The target is a RelE/ParE family toxin from a type II toxin-antitoxin system of Tabrizicola sp.: MTGQIRLTLRAMRDLDDARRYTEEIWGEAQWLKYFSALQAGFDRIAADPACGQNRGQFLAGMRSLTVGRHLIFFIPVRHAGGEVVVSRIVHQSRNLKALAYAEEPPSKPTHS

The starting design is a 90-residue minibinder: MKRLLRMVIELIKLFLKNPNSKFKLSIENMSELLLEAFERVLNGEVDDGEEDEEVILESLERGVDEVFDDKSKEEKERVKRELRRRRRAR

Computed backbone of the complex, before any changes:
């Protein structure tokens, strides 16, 4: 329970974008190697939530870890007993200004 | 359309197949992802196609069976119970 990683649905969609792009250009074998590198990034974040870069300008407490060509954005969640939420996994070529504009990690917008 | 739900199912299966990672999706996180994807499809939030709720629910249940096919019967039943609980309760 302590120090666990939780992926959001948006992060899953980001991961699928990376999968499709990588498989189309480099094939399934390369995608699987890259996916393993991303998983090692999740392991690193779980072991040390203070790793990577401070991204507090996007959201207080947010950090990012670079793995290959992607940035894993994550934030510690205090009410979840030390759980770390991975909110986005974006290619480093993406305009980070657009990222800061596009998403806040909301608590369920429909019935909160 | 069921593309969001299918995407979640396929990625969960990928996480489950990687034996070298210490990171594993928890049953709670997998259940949340599946349920959230189901709810967005049901509410029309991701695709503009209208589908019968029964068709979407059937797709969800089939997805659970696919995702947990390599897991114990106990784990499959736990996920199905959690999904039913969350669907009925708030």
């Amino acid at each position: 329970m302590t120090g666990q990683i939780r992926l959001t649905l948006r992060a899953m969609r980001d991961l699928d974008d990376a999968r499709r792009y990588t498989e189309e250009i480099w094939g399934e074998a390369q995608w699987l190697k890259y996916f393993s590198a991303l998983q090692a990034g999740f392991d690193r974040i779980a072991a040390d939530p203070a790793c990577g870069q401070n991204r507090g300008q996007f959201l207080a407490g947010m950090r990012s870890l670079t793995v290959g060509r992607h940035l894993i954005f994550f934030i510690p969640v205090r009410h979840a007993g030390g759980e770390v939420v991975v909110s986005r996994i974006v290619h480093q070529s993406r305009n980070l200004k657009a990222l800061a504009y596009a998403e806040e990690p909301p608590s369920k917008p429909t019935h909160s | 359309m069921k593309r969001l739900l299918r995407m979640v199912i396929e990625l969960i299966k990928l996480f489950l197949k990687n034996p070298n990672s210490k990171f594993k999706l928890s049953i709670e996180n997998m259940s949340e992802l599946l349920l959230e994807a189901f709810e967005r499809v049901l509410n029309g939030e991701v695709d503009d196609g209208e589908e019968d709720e029964e068709v979407i629910l059937e797709s969800l249940e089939r997805g659970v069976d696919e995702v947990f096919d390599d897991k114990s019967k106990e784990e499959k039943e736990r996920v199905k119970r959690e999904l039913r609980r969350r669907r009925r309760a708030r």

The site runs from a target strand (I5, R6, L7) through T8 onto two helical stretches, L9 to R19 and W31 to D43. It mixes hydrophobic side chains such as M12, L15, F35 and F42 with polar ones such as D16 and Q39. The binder meets it with helix 1, helix 2 and the loop between them.

Every structure and binding outcome here is a computed prediction, and none comes from an assay. Each swap changes the binder, and each mutant is made from and compared with the current lead, at first the starting design.

What does L14R, which puts a charge into helix 1, do?

Result: It is predicted to be neutral and is not kept. Leucine rests against target W31 and F35. Arginine gives up W31, but lies along target L32 and F35 and forms a salt bridge with target E28. Its long stem and charged tip may together make up for the leucine.

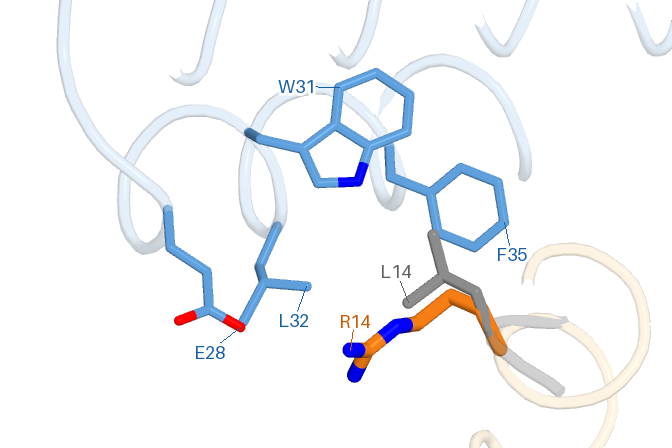
L14R beside target E28, W31, L32 and F35, with the old side chain gray, the new one orange and target residues blue, as in all the close-ups. The close-ups each come from a single predicted structure, whose polar contacts are dashed; the text goes by what most predictions agree on, which may be fewer bonds.

How does S21H, in the connecting loop, fare?

Result: It scores level with the current lead, which stays. Serine touches only target Q39, whereas histidine also reaches target A40 and hydrogen-bonds to S36 and D43. Added contacts need not mean better predicted binding, perhaps because these polar groups are already well served by water.

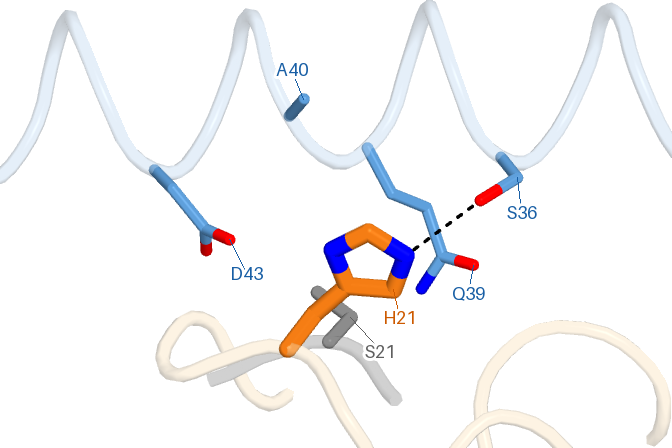
S21H with target S36, Q39, A40 and D43.

What happens when L16Q makes a helix 1 position polar?

Result: The mutant outperforms the starting design in silico and becomes the current lead. Neither side chain holds a steady contact with the target. Nearby, binder F23 settles against target Q39 and D43, while the backbone hydrogen bonds from binder K22 and F23 to D43 disappear. Any benefit seems indirect, possibly through the way the loop sits.

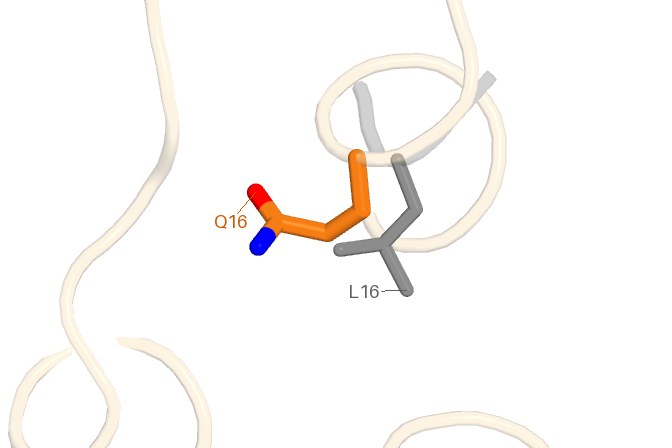
L16Q, with no target residue close enough to draw.

What about a larger, aromatic residue in the loop, L25Y?

Result: It scores far below the current lead and is discarded. Leucine only grazes target L7, and tyrosine only grazes I5 and L7. Other contacts rearrange, and binder N29 loses its hydrogen bond to the target L7 backbone. The ring may be too bulky to let the loop sit properly against the strand.

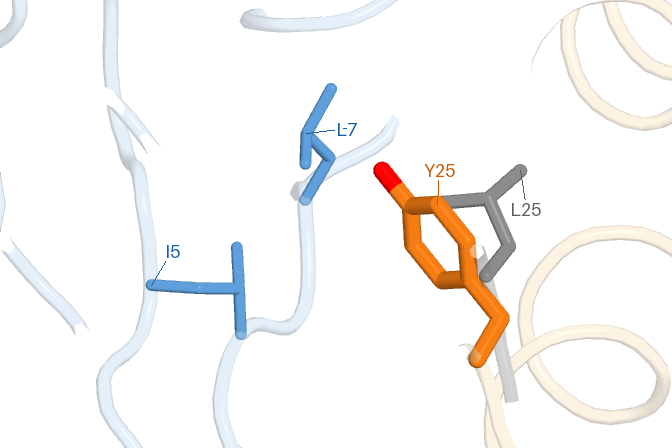
L25Y with target I5 and L7.

How does an acid in helix 2, N29E, compare?

Result: The swap is predicted to be deleterious, so N29 stays. Like asparagine, glutamate leans on target R6 and hydrogen-bonds to the L7 backbone. It adds a salt bridge with R6, but binder E32 loses its own, and binder L33 slips off target L9. The new charge pair thus only replaces an existing one.

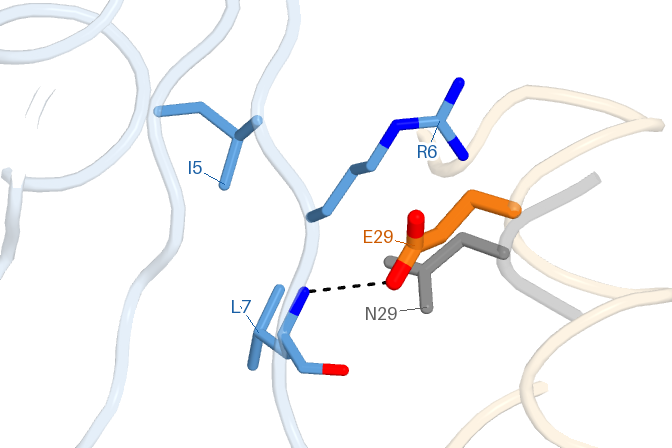
N29E with target I5, R6 and L7.

What follows from trimming a helix 2 side chain with L33A?

Result: The mutant underperforms badly in silico and is dropped. Leucine covers target L9 and M12, while with alanine no reliable bound arrangement emerges. A lone methyl group probably leaves too much of this hydrophobic patch uncovered.

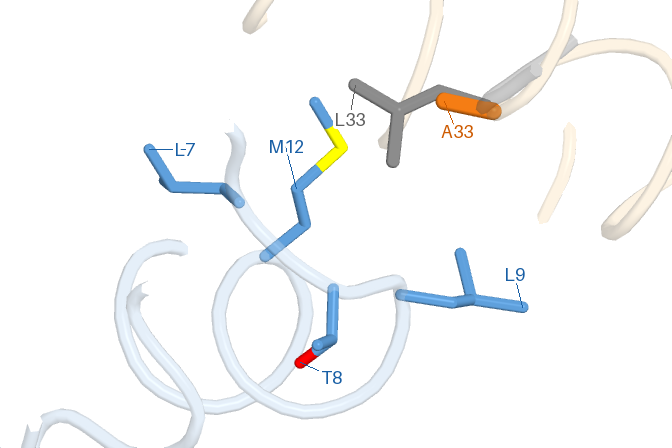
L33A with target L7, T8, L9 and M12.

And glutamine at the same position, L33Q?

Result: This swap is predicted to diminish binding sharply and is also dropped. Again the complex cannot be modelled with confidence. Glutamine is close to leucine in size, which suggests that bulk is not enough when a polar amide faces target L9 and M12.

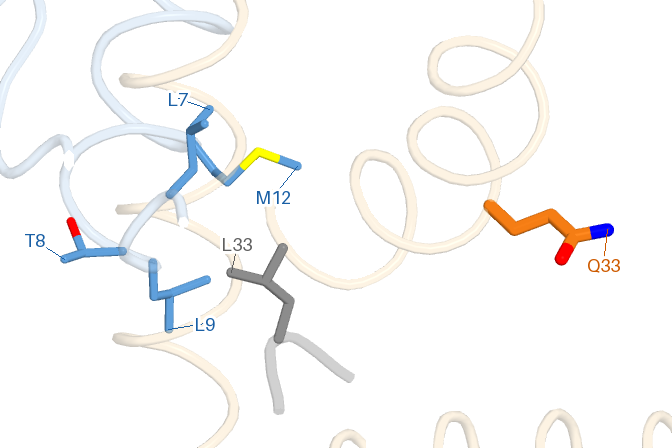
L33Q laid onto the earlier design's pose, with target L7, T8, L9 and M12.

Where does valine, L33V, fall?

Result: It is predicted to be neutral, and leucine remains. Valine still reaches target M12, and binder A37 takes up contact with target L9. Taken together, the three swaps suggest that position 33 needs a hydrophobic side chain larger than alanine.

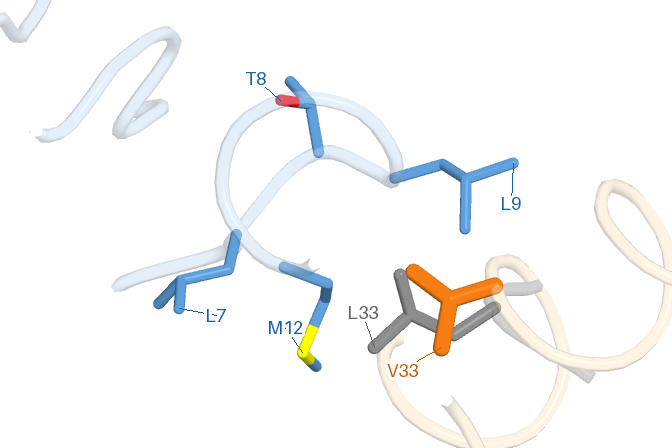
L33V with target L7, T8, L9 and M12.

What does E61L do, over in helix 3?

Result: The mutant scores about the same as the current lead and is set aside. Neither glutamate nor leucine engages the target steadily, which fits the lack of effect.

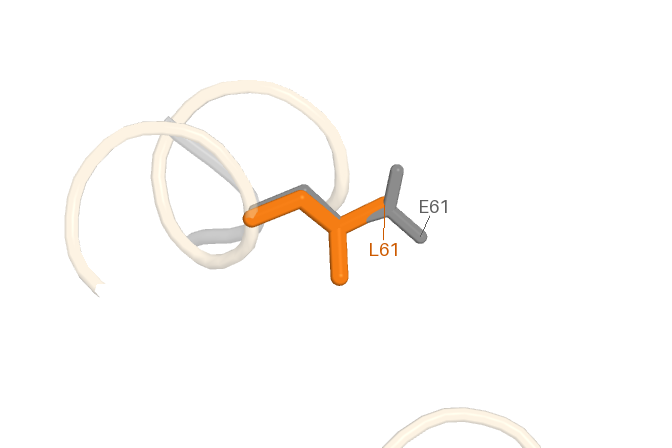
E61L, with no target residue within drawing range.

What if F15L exchanges a helix 1 ring for an aliphatic side chain?

Result: It underperforms in silico, so F15 stays. Phenylalanine spans target L7, M12, L15, F35, Q39 and F42. Leucine keeps M12, F35 and Q39, and gains a backbone hydrogen bond to Q39, but no longer reaches the rest. It appears too small to fill this largely hydrophobic pocket.

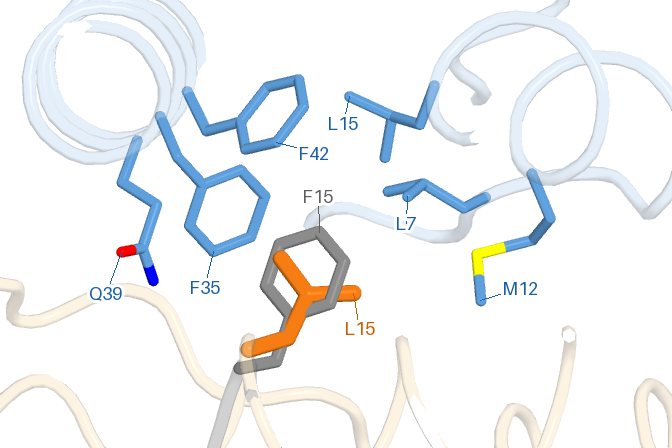
F15L with target L7, M12, L15, F35, Q39 and F42.

How does shortening a helix 2 acid, E32D, turn out?

Result: Predicted binding is essentially unchanged, and the swap is not kept. Aspartate makes the same salt bridge with target R6 as glutamate, the flexible arginine presumably accommodating either length.

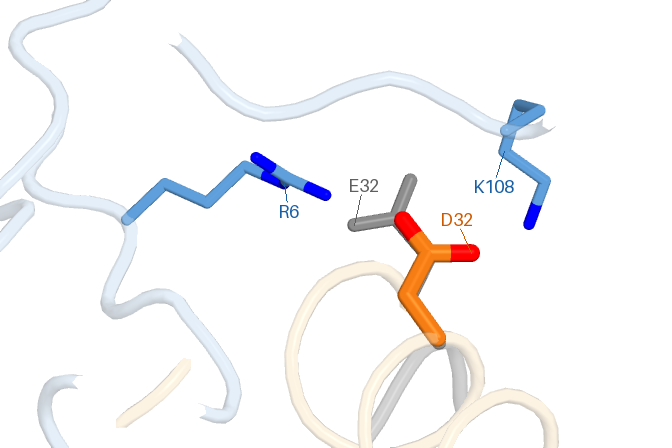
E32D with target R6 and K108.

What comes of adding a hydroxyl in the loop with F23Y?

Result: The mutant scores below the current lead and is left behind. Phenylalanine lies against target I5, Q39, F42 and D43. Tyrosine keeps I5 and F42 and hydrogen-bonds to the I5 backbone, while its own backbone bonds to D43, but its packing against Q39 and D43 is gone. Satisfying the hydroxyl may pull the ring from a better seat.

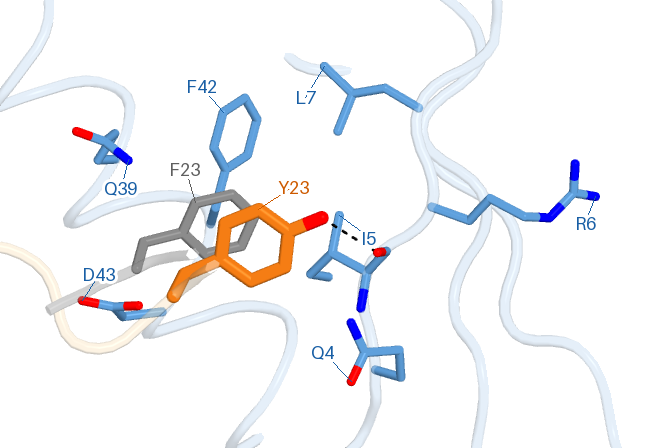
F23Y with target Q4, I5, R6, L7, Q39, F42 and D43.

How do F15T, F23M and L33V fare together, across both interface helices and the loop?

Result: The combination is predicted to be strongly deleterious and is rejected. No dependable complex is obtained, so there are no new contacts to read. L33V is tolerated alone, which casts suspicion on losing the two rings that meet target F42, but the blame cannot be assigned to any one swap.

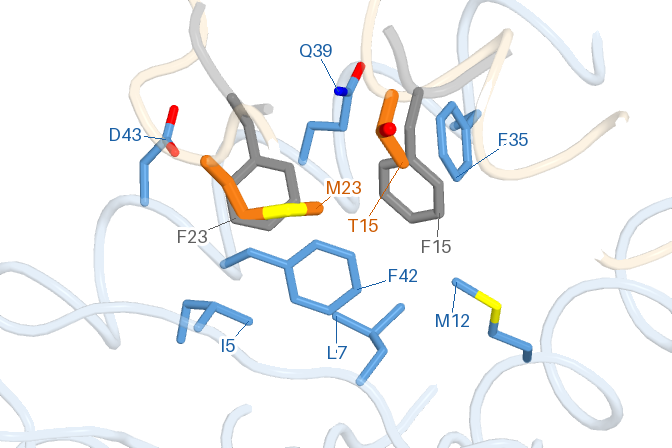
F23M and F15T with target I5, L7, M12, F35, Q39, F42 and D43.

What about more bulk in helix 2, with A37F?

Result: It performs on a par with the current lead in silico, and alanine stays. Both side chains merely brush target L9, so the ring finds no new surface. Binder L4, M7 and R40 each lose some packing, at no evident cost.

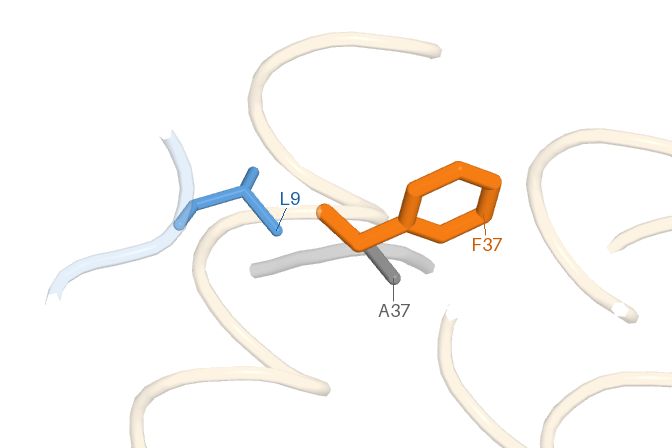
A37F with target L9.

What does D70E, a conservative swap in a later loop, do?

Result: It is predicted to boost binding and joins L16Q in the current lead. Neither acid makes lasting contact with the target. Elsewhere, binder L33 picks up target T8 and binder A37 picks up L9, but the contacts do not reveal how this swap brings about the gain.

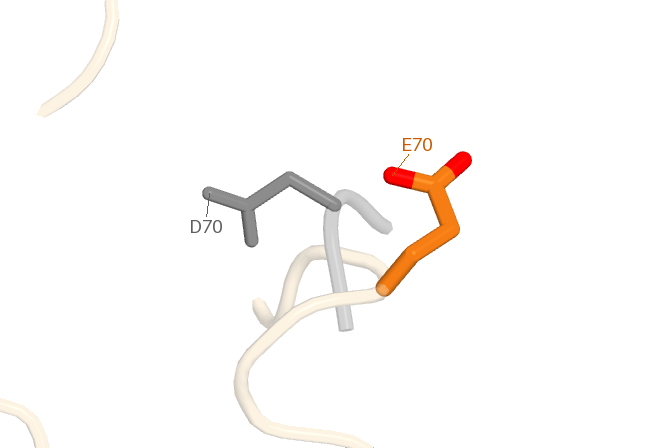
D70E, with no target residue near enough to show.

Back in helix 1, how does F15Y compare?

Result: The swap is predicted to diminish binding and is not adopted. Tyrosine retains target L7, F35, Q39 and F42 and adds a backbone hydrogen bond to Q39, but lets go of M12 and L15. Binder F23 also loses target I5 and Q39. The pocket seems to favor the plain ring over both a smaller side chain and a more polar one.

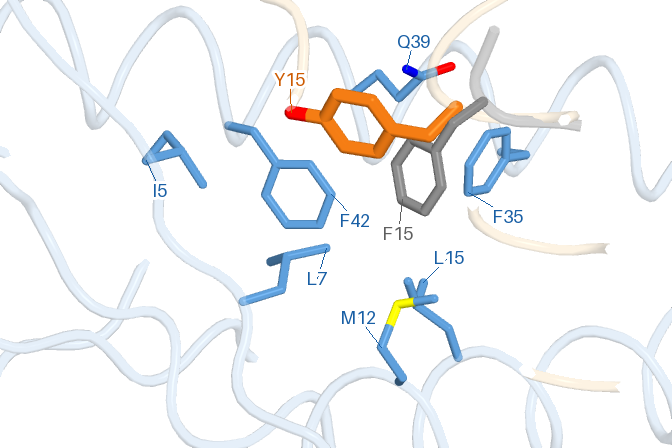
F15Y with target I5, L7, M12, L15, F35, Q39 and F42.

What does N29E do now that D70E is present?

Result: Once more it underperforms in silico, and N29 remains. Glutamate keeps asparagine's contacts with target R6 and the L7 backbone, this time without a salt bridge, while binder L4 and L33 lose target R13 and T8. In both attempts L33 loses a contact, so the longer, charged side chain may unsettle helix 2.

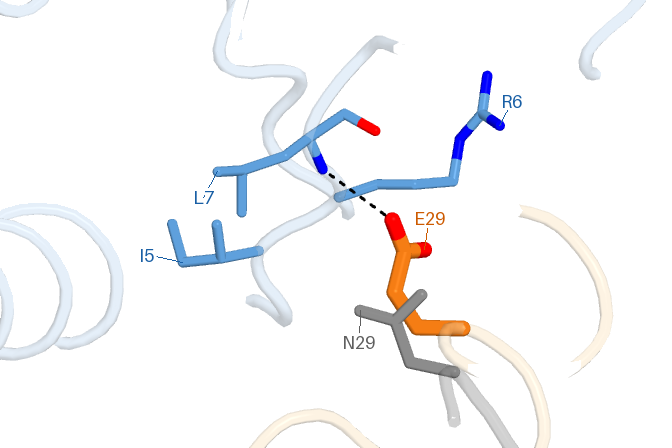
N29E in the newer background, with target I5, R6 and L7.

What happens when N20K in the connecting loop is combined with L60I and E61L in helix 3?

Result: The mutant scores above the current lead and replaces it, carrying all three swaps forward. Position 20 only skims target S36 before and after, and positions 60 and 61 have no steady target contact. Binder E32 gains packing against target R6, while L33 loses T8. These shifts hardly explain the gain, and no single swap can be credited, although E61L alone was neutral in an earlier background.

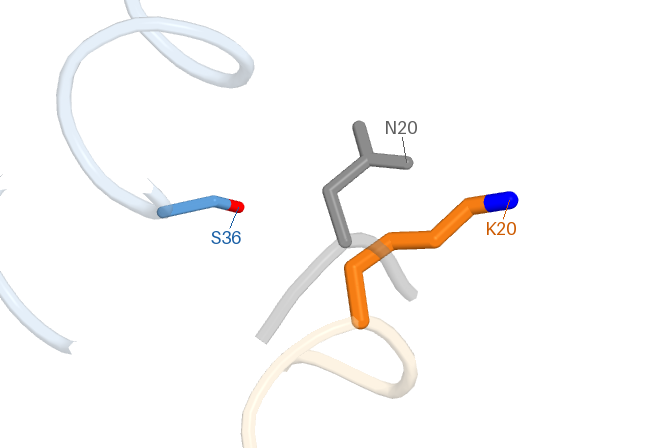
N20K with target S36.

And a charge reversal in helix 2, E32K?

Result: It is predicted to be neutral, so E32 stays. Glutamate's packing and salt bridge with target R6 give way to a lysine close to that same positive charge. Together with E32D, this suggests that the salt bridge contributes little, perhaps because water screens it.

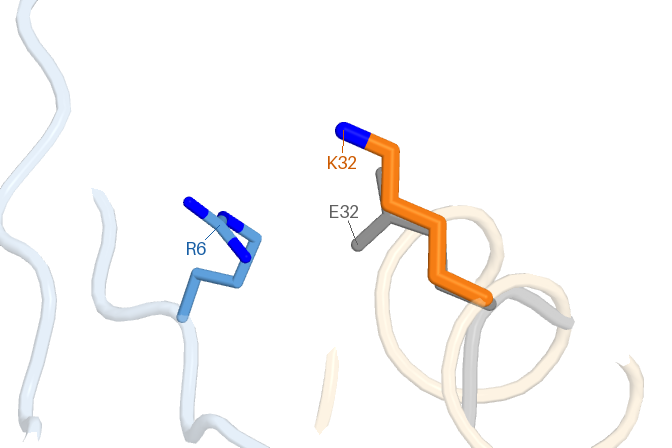
E32K with target R6.

The best design carries L16Q, N20K, L60I, E61L and D70E, and it far outperforms the start in silico, with a confidently predicted interface: MKRLLRMVIELIKLFQKNPKSKFKLSIENMSELLLEAFERVLNGEVDDGEEDEEVILESILRGVDEVFDEKSKEEKERVKRELRRRRRAR

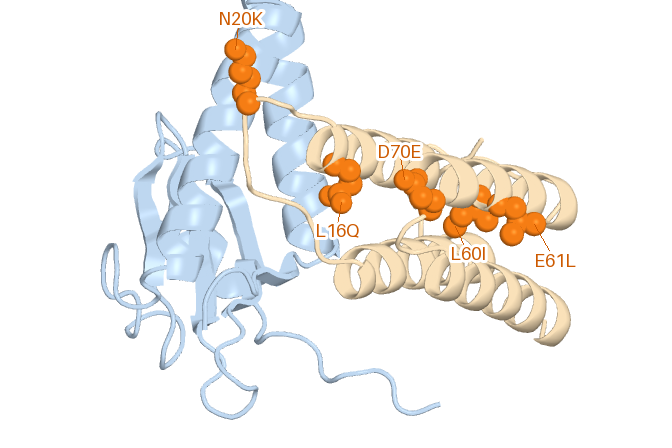
The whole final complex, with the target pale blue, the binder pale orange and the side chains that differ from the start as orange spheres.

What, then, does this target want from a binder? The predictions favor a hydrophobic core. Binder F15 fills the pocket lined by target L7, L15, F35 and F42, and binder F23 lies beside target I5 and F42, with phenylalanine preferred to tyrosine at both. Position 33 needs a hydrophobe such as leucine or valine against target M12. Asparagine is favored over glutamate at 29, beside the target strand, and leucine over tyrosine at 25. Binder L4, M7 and L11 extend the packing along the target helix from L9 to D16, though they are never varied.

Positions 14, 21, 32 and 37 tolerate the swaps tried, with no predicted reward for an extra hydrogen bond or salt bridge. The predictions argue against shrinking the core rings, adding hydroxyls to them, or placing a tiny or polar residue at 33. The modelled gains all come from swaps with little or no direct target contact, which favors preserving the core and exploring the positions around and behind it.